# Substitutions in an antibody Fv modelled against an archaeal ArsR family regulator

The starting design is an antibody Fv that sits across a largely helical surface of an ArsR family transcriptional regulator from a Candidatus Woesearchaeota archaeon. Everything said here about structures and binding comes from computed predictions, with nothing measured.

Target sequence: MPKIGEKKIKKIKEEVLALLYDSPMNPLFTSKIADEIIRDEEFTLKILKELYTDGLINEIKTNQTGREFLARRKWTLKPTVYAQYKQLINH

Starting design: VH: QVQLQQSAAELARPGASVKMSCKASGYTFTDYKMHWIKQRPGQGLEWIGYIFLELDTAEYNQKFRDKTTLTADKSSSTAYMQLSSLTSEDSAVYYCARLTDDFITFAYWGQGTLVTVSA VL: QAVVTQESALTTSPGETVTLTCRSSTGAGVNFLFANWVQEKPDHLFTGLIGGTSYRNPGVPARFSGSLIGDKAALTITGAQTEDEAIYFCALNILFNRVFGGGTKLTVL

Here is the predicted structure of the unmutated complex.
């Protein structure tokens, strides 16, 4: 699978974090995030897992299976990440 | 309990390559990024990059992109770092490190692999 | 490439409050600047203290706290102990790369 350039990936990660910042009380499904950044769900999940393993976002799993498996993961900023983001934009 | 066991010290000549290892135990190897960090004597730390086997991805600090190659072997739970075209600037201790279970802090460190490059 | 700057050395006394700082050359408001604080003691003994700027790693004494002060990440030791004498490194996430500072040698006399 060809890799998107490193610079583009970092910009996409920033877009995902900004999107989650705008929805602090409502975790977003992988499918919703994919729609908003205009990428397929499989790629979006890869980005989300990288952010998750960087300690920036929380994963909220559902018990649903089958077709909905990838679309049933919800994501939100960790509380301290949200607080830091808020301080940065109010600076 | 999480352990990161690194390979023995390396002595190499300029222009050569070395490949070091970091064997992980006590956790599901593929679920966590393995980070690599350089420490030169009397100097601070430099982040080299990571490998993440769940997604078969690696990312590099731009400074090290042409110097380093990160690989891993799932079956042995071992991460590898190869340094190429060695110079005296590559003489350092190299660490593998993993974040905490909640991915917040570098809690688990290997003991370091000393690389000495001498003519 | 961004540079992360820390104080080279600080001296404190047992019971005092000391604050170590960490700033990026790119400043506040440019990408996420999430701090990770690591302590190095003799024989390359590294301990992760703080991640996500303010999350204390389990088992780390409560006297260690992390925060943002303006455009700087800060590690505060409230009531320093003699065993806190160490080198403290910060790493900032800049453009999703981690950049370590040069480290602060803390002396507790």
């Amino acid at each position: 699978m060809p890799k998107i350039g490193e610079k583009k990936i970092k910009k996409i990660k920033e877009e995902v974090l900004a999107l989650l910042y705008d929805s602090p009380m409502n975790p977003l499904f992988t499918s919703k995030i994919a729609d908003e950044i205009i990428r397929d769900e499989e790629f979006t999940l890869k980005i989300l897992k990288e952010l998750y393993t960087d300690g920036l976002i929380n994963e909220i799993k559902t018990n649903q299976t089958g077709r909905e498996f990838l679309a049933r993961r919800k994501w939100t900023l960790k509380p301290t990440v949200y607080a830091q983001y808020k301080q940065l934009i109010n600076h | 309990q999480v352990q990161l066991q690194q390979s023995a010290a390396e002595l190499a000549r300029p222009g050569a390559s070395v490949k070091m290892s970091c064997k992980a135990s006590g956790y599901t190897f593929t679920d966590y990024k393995m980070h690599w960090i350089k420490q030169r004597p009397g100097q601070g730390l430099e982040w080299i990059g990571y490998i993440f086997l769940e997604l078969d991805t690696a990312e590099y600090n731009q400074k090290f992109r042409d110097k380093t190659t990160l690989t891993a072997d799932k079956s042995s739970s071992t991460a590898y770092m190869q340094l190429s075209s060695l110079t005296s600037e590559d003489s350092a201790v190299y660490y593998c490190a993993r974040l905490t279970d909640d991915f917040i802090t570098f809690a688990y460190w290997g003991q370091g692999t000393l690389v000495t490059v001498s003519a | 490439q961004a540079v992360v700057t820390q104080e080279s050395a600080l001296t404190t006394s047992p019971g005092e409050t000391v604050t170590l700082t960490c700033r990026s050359s790119t400043g506040a408001g440019v990408n996420f600047l999430f701090a990770n604080w690591v302590q190095e003691k003799p024989d390359h003994l590294f301990t992760g203290l703080i991640g996500g700027t303010s999350y204390r790693n389990p088992g780390v004494p409560a006297r260690f706290s992390g925060s943002l002060i303006g455009d700087k990440a800060a590690l505060t030791i409230t009531g320093a102990q003699t065993e806190d004498e160490a080198i403290y490194f910060c790493a900032l996430n800049i453009l999703f790369n981690r950049v370590f500072g040069g480290g602060t040698k803390l002396t507790v006399l």

Numbering is sequential along each chain. Heavy-chain CDR-H1 and CDR-H2 face the helix bearing target Lys46 to Asp54, where heavy-chain Lys33 pairs with target Asp54 and heavy-chain Glu54 with target Lys49. From CDR-H3, heavy-chain Phe103 rests on target Tyr52 and Thr53. Light-chain Phe96 lies among target residues including Lys13, Leu17 and Leu51, while light-chain CDR-L1 and CDR-L2 reach target Thr80, Val81 and Gln84.

Each variant is made from, and compared with, the best design so far, called the parent sequence.

## Heavy-chain T57S

Heavy-chain T57S is predicted to be neutral, and the parent sequence stays. Threonine and serine both hydrogen-bond to target Glu50 from this CDR-H2 position, so the lost methyl group appears to contribute little.

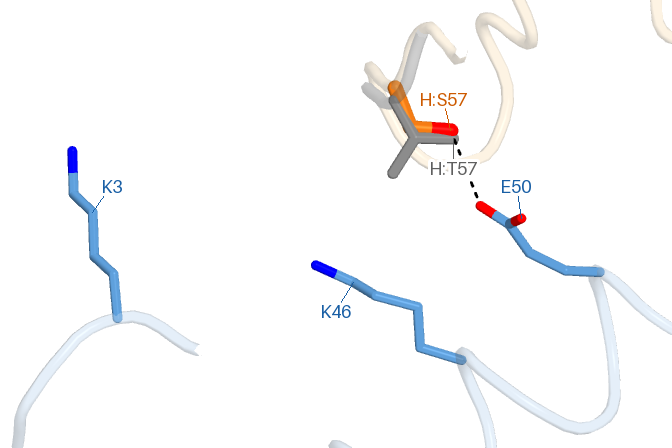
Heavy-chain T57S, with the old side chain gray, the new one orange, and target Lys3, Lys46 and Glu50 blue. In every panel, a dashed line is a polar contact in that particular model; some don't hold up in repeat predictions, and the text doesn't count them.

## Light-chain F96K

With light-chain F96K, the Fv is predicted to bind more weakly. The CDR-L3 phenylalanine nestles against target Lys10, Lys13, Glu14, Leu17, Leu51 and Leu56, whereas the lysine variant cannot be placed reliably. The leucines and the aliphatic stems of the charged residues probably suit a ring better than a positive charge.

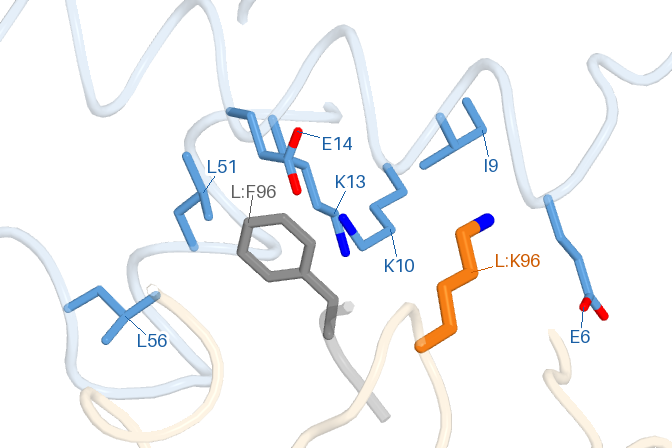
Light-chain F96K among target Lys10, Lys13, Glu14, Leu51 and Leu56.

## Light-chain L95I

Light-chain L95I is predicted to be beneficial and enters the parent sequence. Leucine at this CDR-L3 position only grazes target Lys10, while isoleucine rests against target Leu88. Moving the branch point seems to give the side chain a hydrophobic partner.

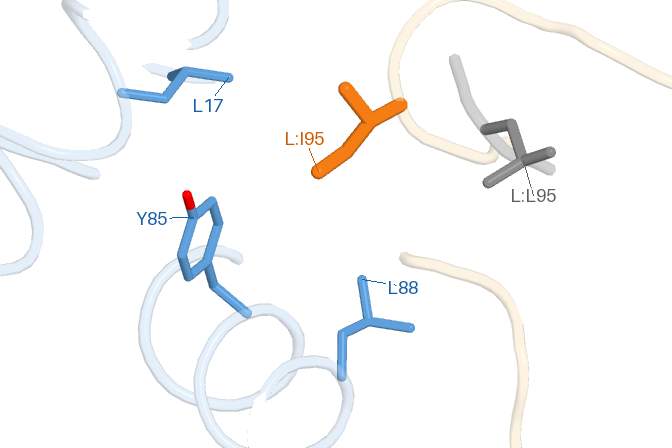
Light-chain L95I near target Leu17, Tyr85 and Leu88, with the old binder superposed on the new pose.

## Light-chain F32Y

Light-chain F32Y is predicted to be tolerated, without a gain that would carry it forward. The CDR-L1 phenylalanine brushes target Gln84, and tyrosine makes no lasting contact, so the added hydroxyl apparently finds no partner. A few heavy-chain contacts change to no net effect.

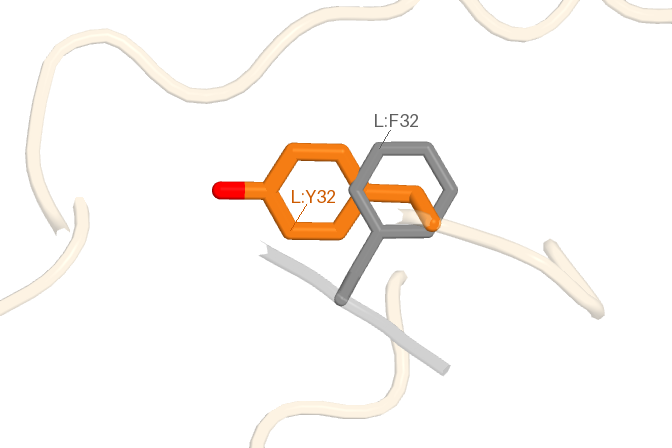
Light-chain F32Y, with the old binder superposed on the new pose and no target residue near enough to draw.

## Heavy-chain L55I + light-chain L33N + F34N

The variant combining heavy-chain L55I + light-chain L33N + F34N is predicted to bind more tightly and becomes the parent sequence. Heavy-chain Ile55 keeps the leucine's contacts with target Lys46 and Glu50. In CDR-L1, light-chain Leu33 lay against target Leu56, and light-chain Phe34 skimmed target Asp54 and Gly55. Both asparagines instead meet target Thr80, light-chain Asn34 through a hydrogen bond.

Small polar groups plausibly suit that threonine. However, the whole pose shifts, bringing heavy-chain Tyr60 onto target Glu6, and no single substitution can take the credit.

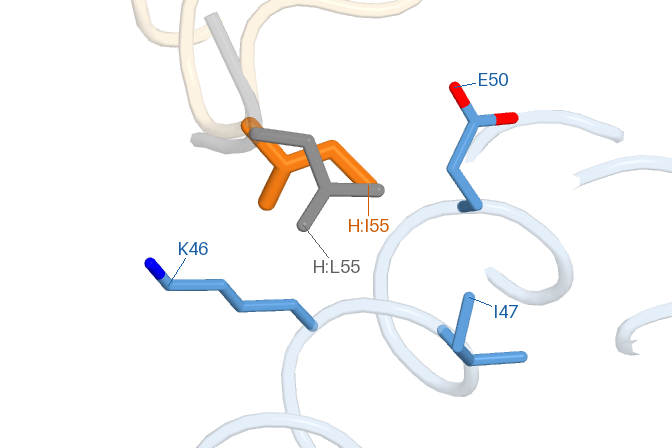
Heavy-chain L55I beside target Lys46, Ile47 and Glu50.

## Heavy-chain D101P + light-chain G29V + V30A

Together, heavy-chain D101P + light-chain G29V + V30A are predicted to be severely damaging. Of the original residues, only light-chain Val30 has a steady contact, with target Ala83, and the variant has no dependable pose. Adding proline to CDR-H3 or removing glycine from CDR-L1 could distort a loop, but the contacts do not establish a cause.

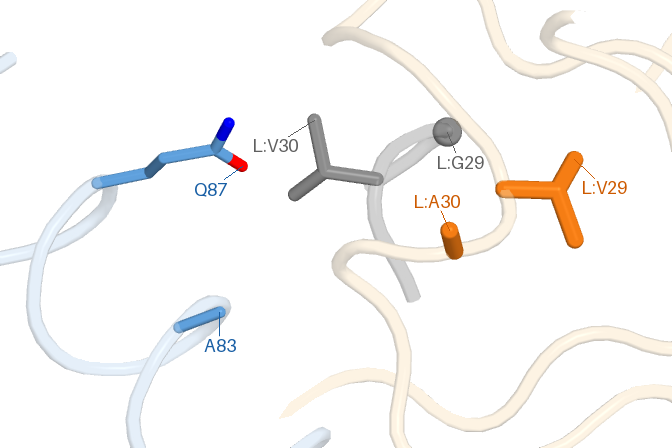
Light-chain G29V + V30A near target Ala83 and Gln87, with the variant superposed on the earlier pose.

## Heavy-chain I104E + light-chain N93R + I94L

The Fv bearing heavy-chain I104E + light-chain N93R + I94L is predicted to bind far more weakly. Heavy-chain Glu104 forms a salt bridge with target Lys78, which the isoleucine hardly reached, but light-chain Arg93 puts a positive charge near that same lysine. The arginine also trades the asparagine's hydrogen bond to the target Asp54 backbone for bonds to target Gly55 and Thr80. Light-chain Leu94 has looser contact with target Gln84. The new polar bonds evidently do not compensate, though the blame cannot be apportioned.

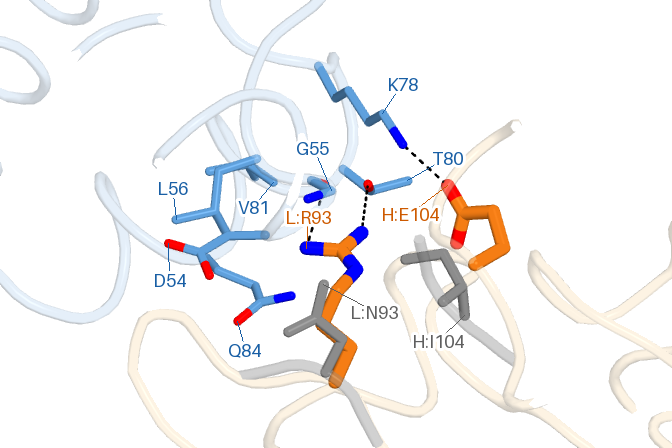
Heavy-chain I104E + light-chain N93R with target Asp54, Gly55, Lys78, Thr80 and Gln84.

## Heavy-chain Y50E

Heavy-chain Y50E is predicted to be deleterious. The CDR-H2 tyrosine hydrogen-bonds to target Lys13 and Glu50 and leans on the latter. Glutamate gives this up and sits close to target Glu50 and Asp54, making charge repulsion a likely cause.

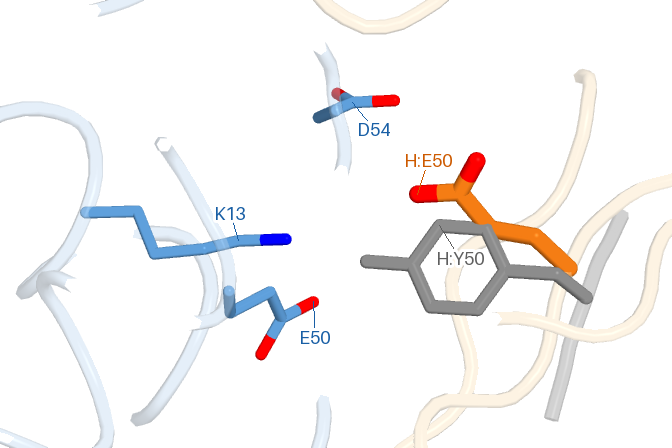
Heavy-chain Y50E facing target Lys13, Glu50 and Asp54.

## Heavy-chain F103G

Heavy-chain F103G is predicted to be highly damaging. The phenylalanine covers target Tyr52 and Thr53, whereas glycine makes only glancing contact with target Thr53 to Gly55. The salt bridge from heavy-chain Glu54 to target Lys49 also disappears. Lost packing and a more flexible CDR-H3 could both contribute.

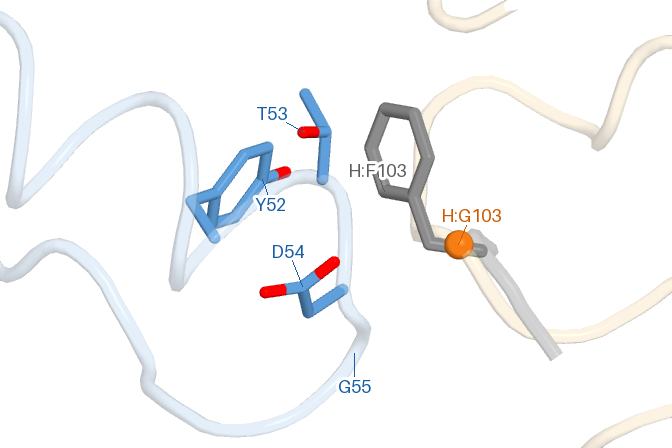
Heavy-chain F103G beside target Tyr52, Thr53, Asp54 and Gly55.

## Light-chain V30A

On its own, light-chain V30A is predicted to be neutral, leaving the parent sequence unchanged. Alanine loses the valine's contact with target Ala83 at no apparent cost. The earlier loss with heavy-chain D101P + light-chain G29V + V30A therefore probably arose from one of the other substitutions or from their combination.

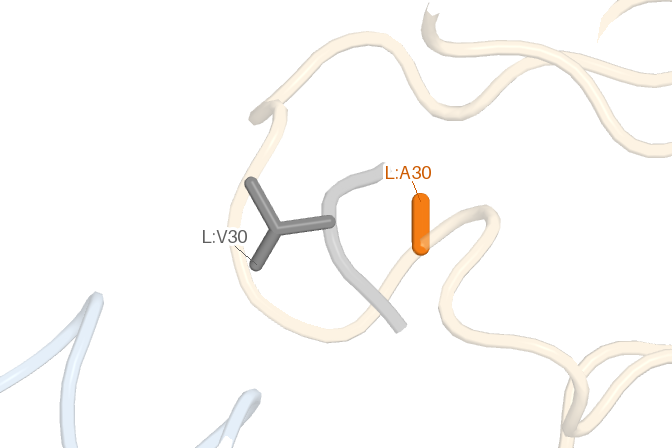
Light-chain V30A, with the old binder superposed on the new pose and no target residue within drawing range.

## Heavy-chain I55Q

The heavy-chain I55Q variant is predicted to bind more weakly. Glutamine touches target Lys46 and Glu50 just as isoleucine does, so its own contacts do not explain the result. Nearby, heavy-chain Tyr50 and Thr57 lose packing against target Glu50 and Ile9 respectively, hinting that a branched hydrophobic residue seats CDR-H2 better.

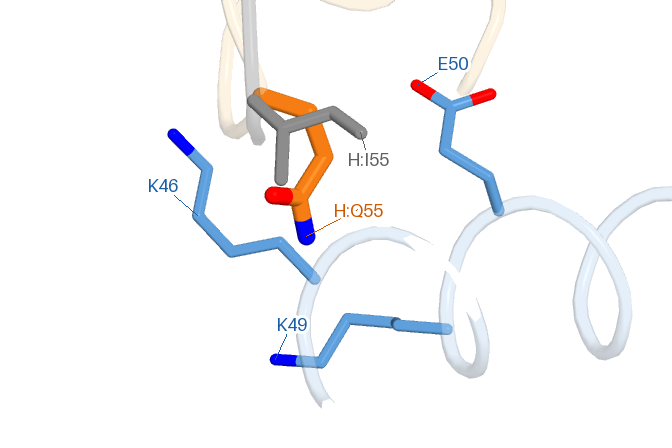
Heavy-chain I55Q with target Lys46, Lys49 and Glu50.

## Light-chain N34Y

Light-chain N34Y is predicted to be strongly deleterious. Tyrosine exchanges the hydrogen bond to target Thr80 for one to the target Gly55 backbone and leans on target Val81. Meanwhile, light-chain Asn93 loses its hydrogen bonds to target Asp54 and Gln84. The larger side chain may disturb the fit of neighbouring CDR-L3.

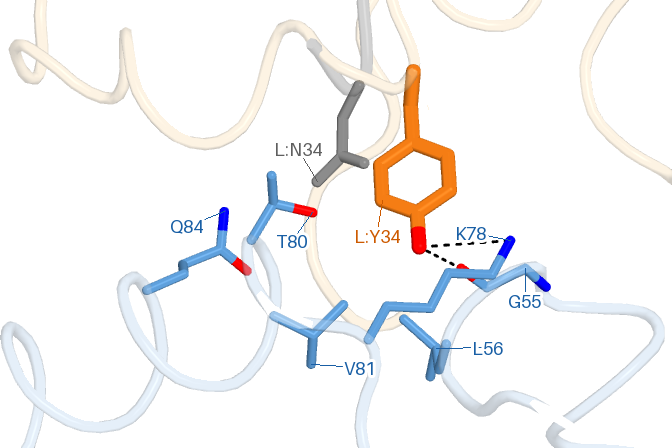
Light-chain N34Y among target Gly55, Thr80, Val81 and Gln84.

## Heavy-chain F52P

Heavy-chain F52P is predicted to be tolerated but is not carried forward. The CDR-H2 ring lies against target Glu50 and Thr53, while proline scarcely reaches the glutamate. Heavy-chain Leu53 may compensate, since it gains a backbone hydrogen bond to target Glu50 and contact with target Thr53. Heavy-chain Tyr50 also moves its packing from target Glu50 to Asp54.

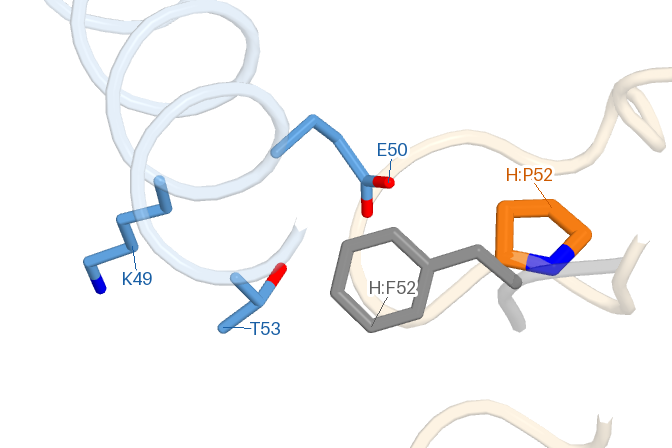
Heavy-chain F52P near target Lys49, Glu50 and Thr53.

## Light-chain F96E

With light-chain F96E, the design is predicted to bind far more weakly. The ring that fitted against target Leu17, Leu51, Leu56 and their charged neighbours is gone, and no reliable pose emerges. Since lysine was also unfavorable, this site seems to need nonpolar bulk more than either charge.

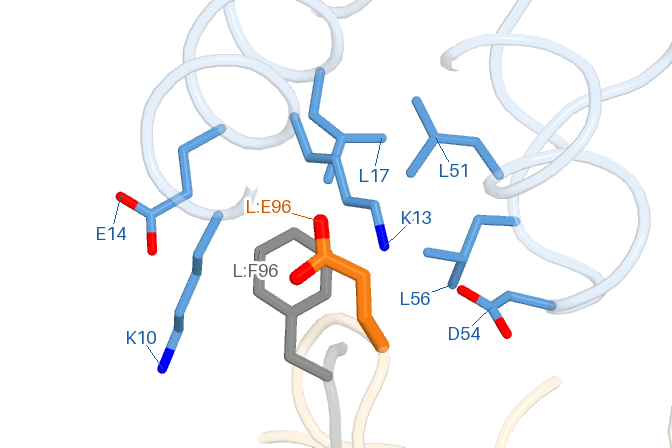
Light-chain F96E among target Lys10, Lys13, Glu14, Leu17, Leu51 and Leu56.

## Light-chain I94L

Taken alone, light-chain I94L is predicted to be advantageous and joins the parent sequence. Both isomers rest on target Gln84, and hydrogen bonds are lost from light-chain Asn34 to target Thr80 and from light-chain Asn93 to target Gln84, so the contacts do not account for the gain. The earlier loss with heavy-chain I104E + light-chain N93R + I94L now points to the charged substitutions or to the combination.

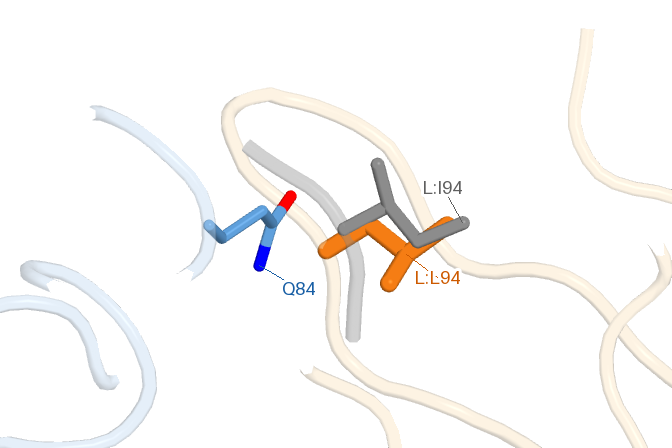
Light-chain I94L beside target Gln84.

## Heavy-chain Y50F + light-chain N33A + F96V

The combination heavy-chain Y50F + light-chain N33A + F96V is predicted to be very damaging. Without its hydroxyl, heavy-chain residue 50 loses hydrogen bonds to target Lys13, Glu50 and Asp54. Light-chain Val96 leaves the target leucines and contacts only target Glu6 and Lys10. Light-chain Ala33 swaps a faint contact with target Thr80 for a backbone hydrogen bond to target Gln84. The pose also shifts, and the individual effects cannot be separated.

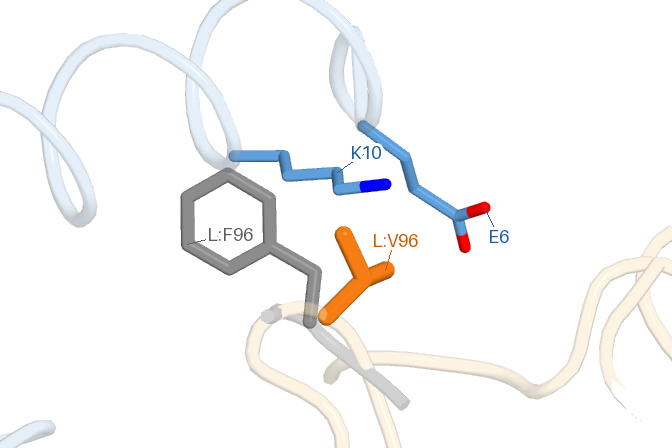
Light-chain F96V near target Glu6 and Lys10, with the old binder superposed on the new pose.

## Heavy-chain F103G with light-chain Leu94 in place

In the updated parent sequence, heavy-chain F103G is again predicted to be strongly deleterious. Firm contact with target Tyr52 and Thr53 dwindles to a light touch along target Tyr52 to Gly55. The losses elsewhere differ from those seen before, which suggests that the missing ring is the common cause.

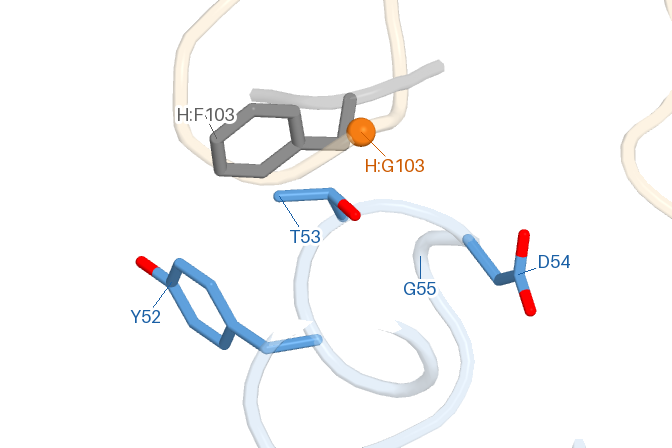
Heavy-chain F103G with target Tyr52, Thr53, Asp54 and Gly55.

## Heavy-chain T57S + I104E + light-chain N33Q

The variant with heavy-chain T57S + I104E + light-chain N33Q is predicted to bind much more weakly. Heavy-chain Ser57 keeps the hydrogen bond to target Glu50, and light-chain Gln33 remains marginal near target Thr80. Heavy-chain residue 104 goes from grazing target Lys78 to pressing on target Thr53 and Asp54 and bonding to the backbone of target Asp54 and Gly55. Light-chain Asn93 loses its own bond to target Asp54. Heavy-chain I104E is a suspect, as it recurs in unfavorable combinations, but it is never tested alone.

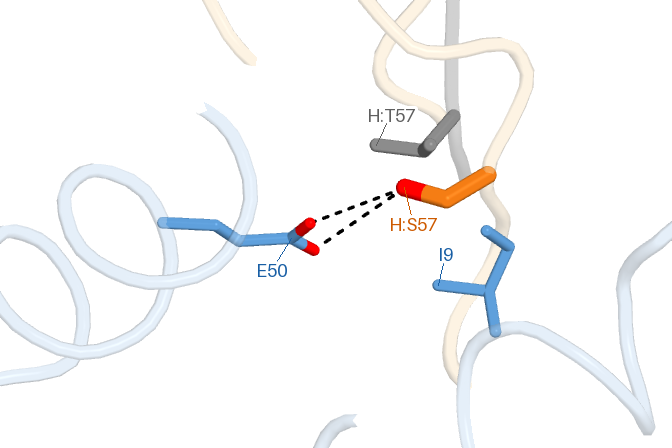
Heavy-chain T57S beside target Ile9 and Glu50.

## The final design and what the target favors

The best design carries heavy-chain L55I + light-chain L33N + F34N + I94L + L95I. It is predicted to bind far more tightly than the starting design, and its interface is modelled with confidence.

Final design: VH: QVQLQQSAAELARPGASVKMSCKASGYTFTDYKMHWIKQRPGQGLEWIGYIFLEIDTAEYNQKFRDKTTLTADKSSSTAYMQLSSLTSEDSAVYYCARLTDDFITFAYWGQGTLVTVSA VL: QAVVTQESALTTSPGETVTLTCRSSTGAGVNFNNANWVQEKPDHLFTGLIGGTSYRNPGVPARFSGSLIGDKAALTITGAQTEDEAIYFCALNLIFNRVFGGGTKLTVL

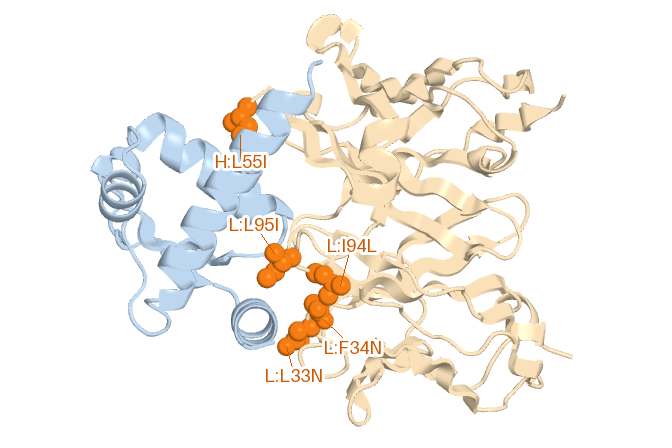
The final complex, with the target pale blue, the binder pale orange and side chains that differ from the start as orange spheres.

The predictions favor two aromatic anchors: light-chain Phe96 against target Leu17, Leu51 and Leu56, and heavy-chain Phe103 on target Tyr52 and Thr53. At target Glu50 and Asp54, they favor hydrogen-bond donors such as heavy-chain Tyr50. Heavy-chain Lys33 forms salt bridges to both acids, although it is never varied.

Around this core, the modelled gains come from modest changes. Light-chain Leu94 and Ile95 provide aliphatic contact with the helix bearing target Val81, Gln84 and Tyr85, and the choice of isomer matters. Asparagine is preferred to tyrosine at light-chain position 34, and isoleucine to glutamine at heavy-chain position 55. Heavy-chain positions 52 and 57 and light-chain positions 30 and 32 tolerate the single substitutions tried.

The predictions argue against either charge at light-chain position 96, an acid at heavy-chain position 50, and removal of the ring at heavy-chain position 103. More tentatively, they disfavor glutamate at heavy-chain position 104 and arginine at light-chain position 93, even where these add polar contacts.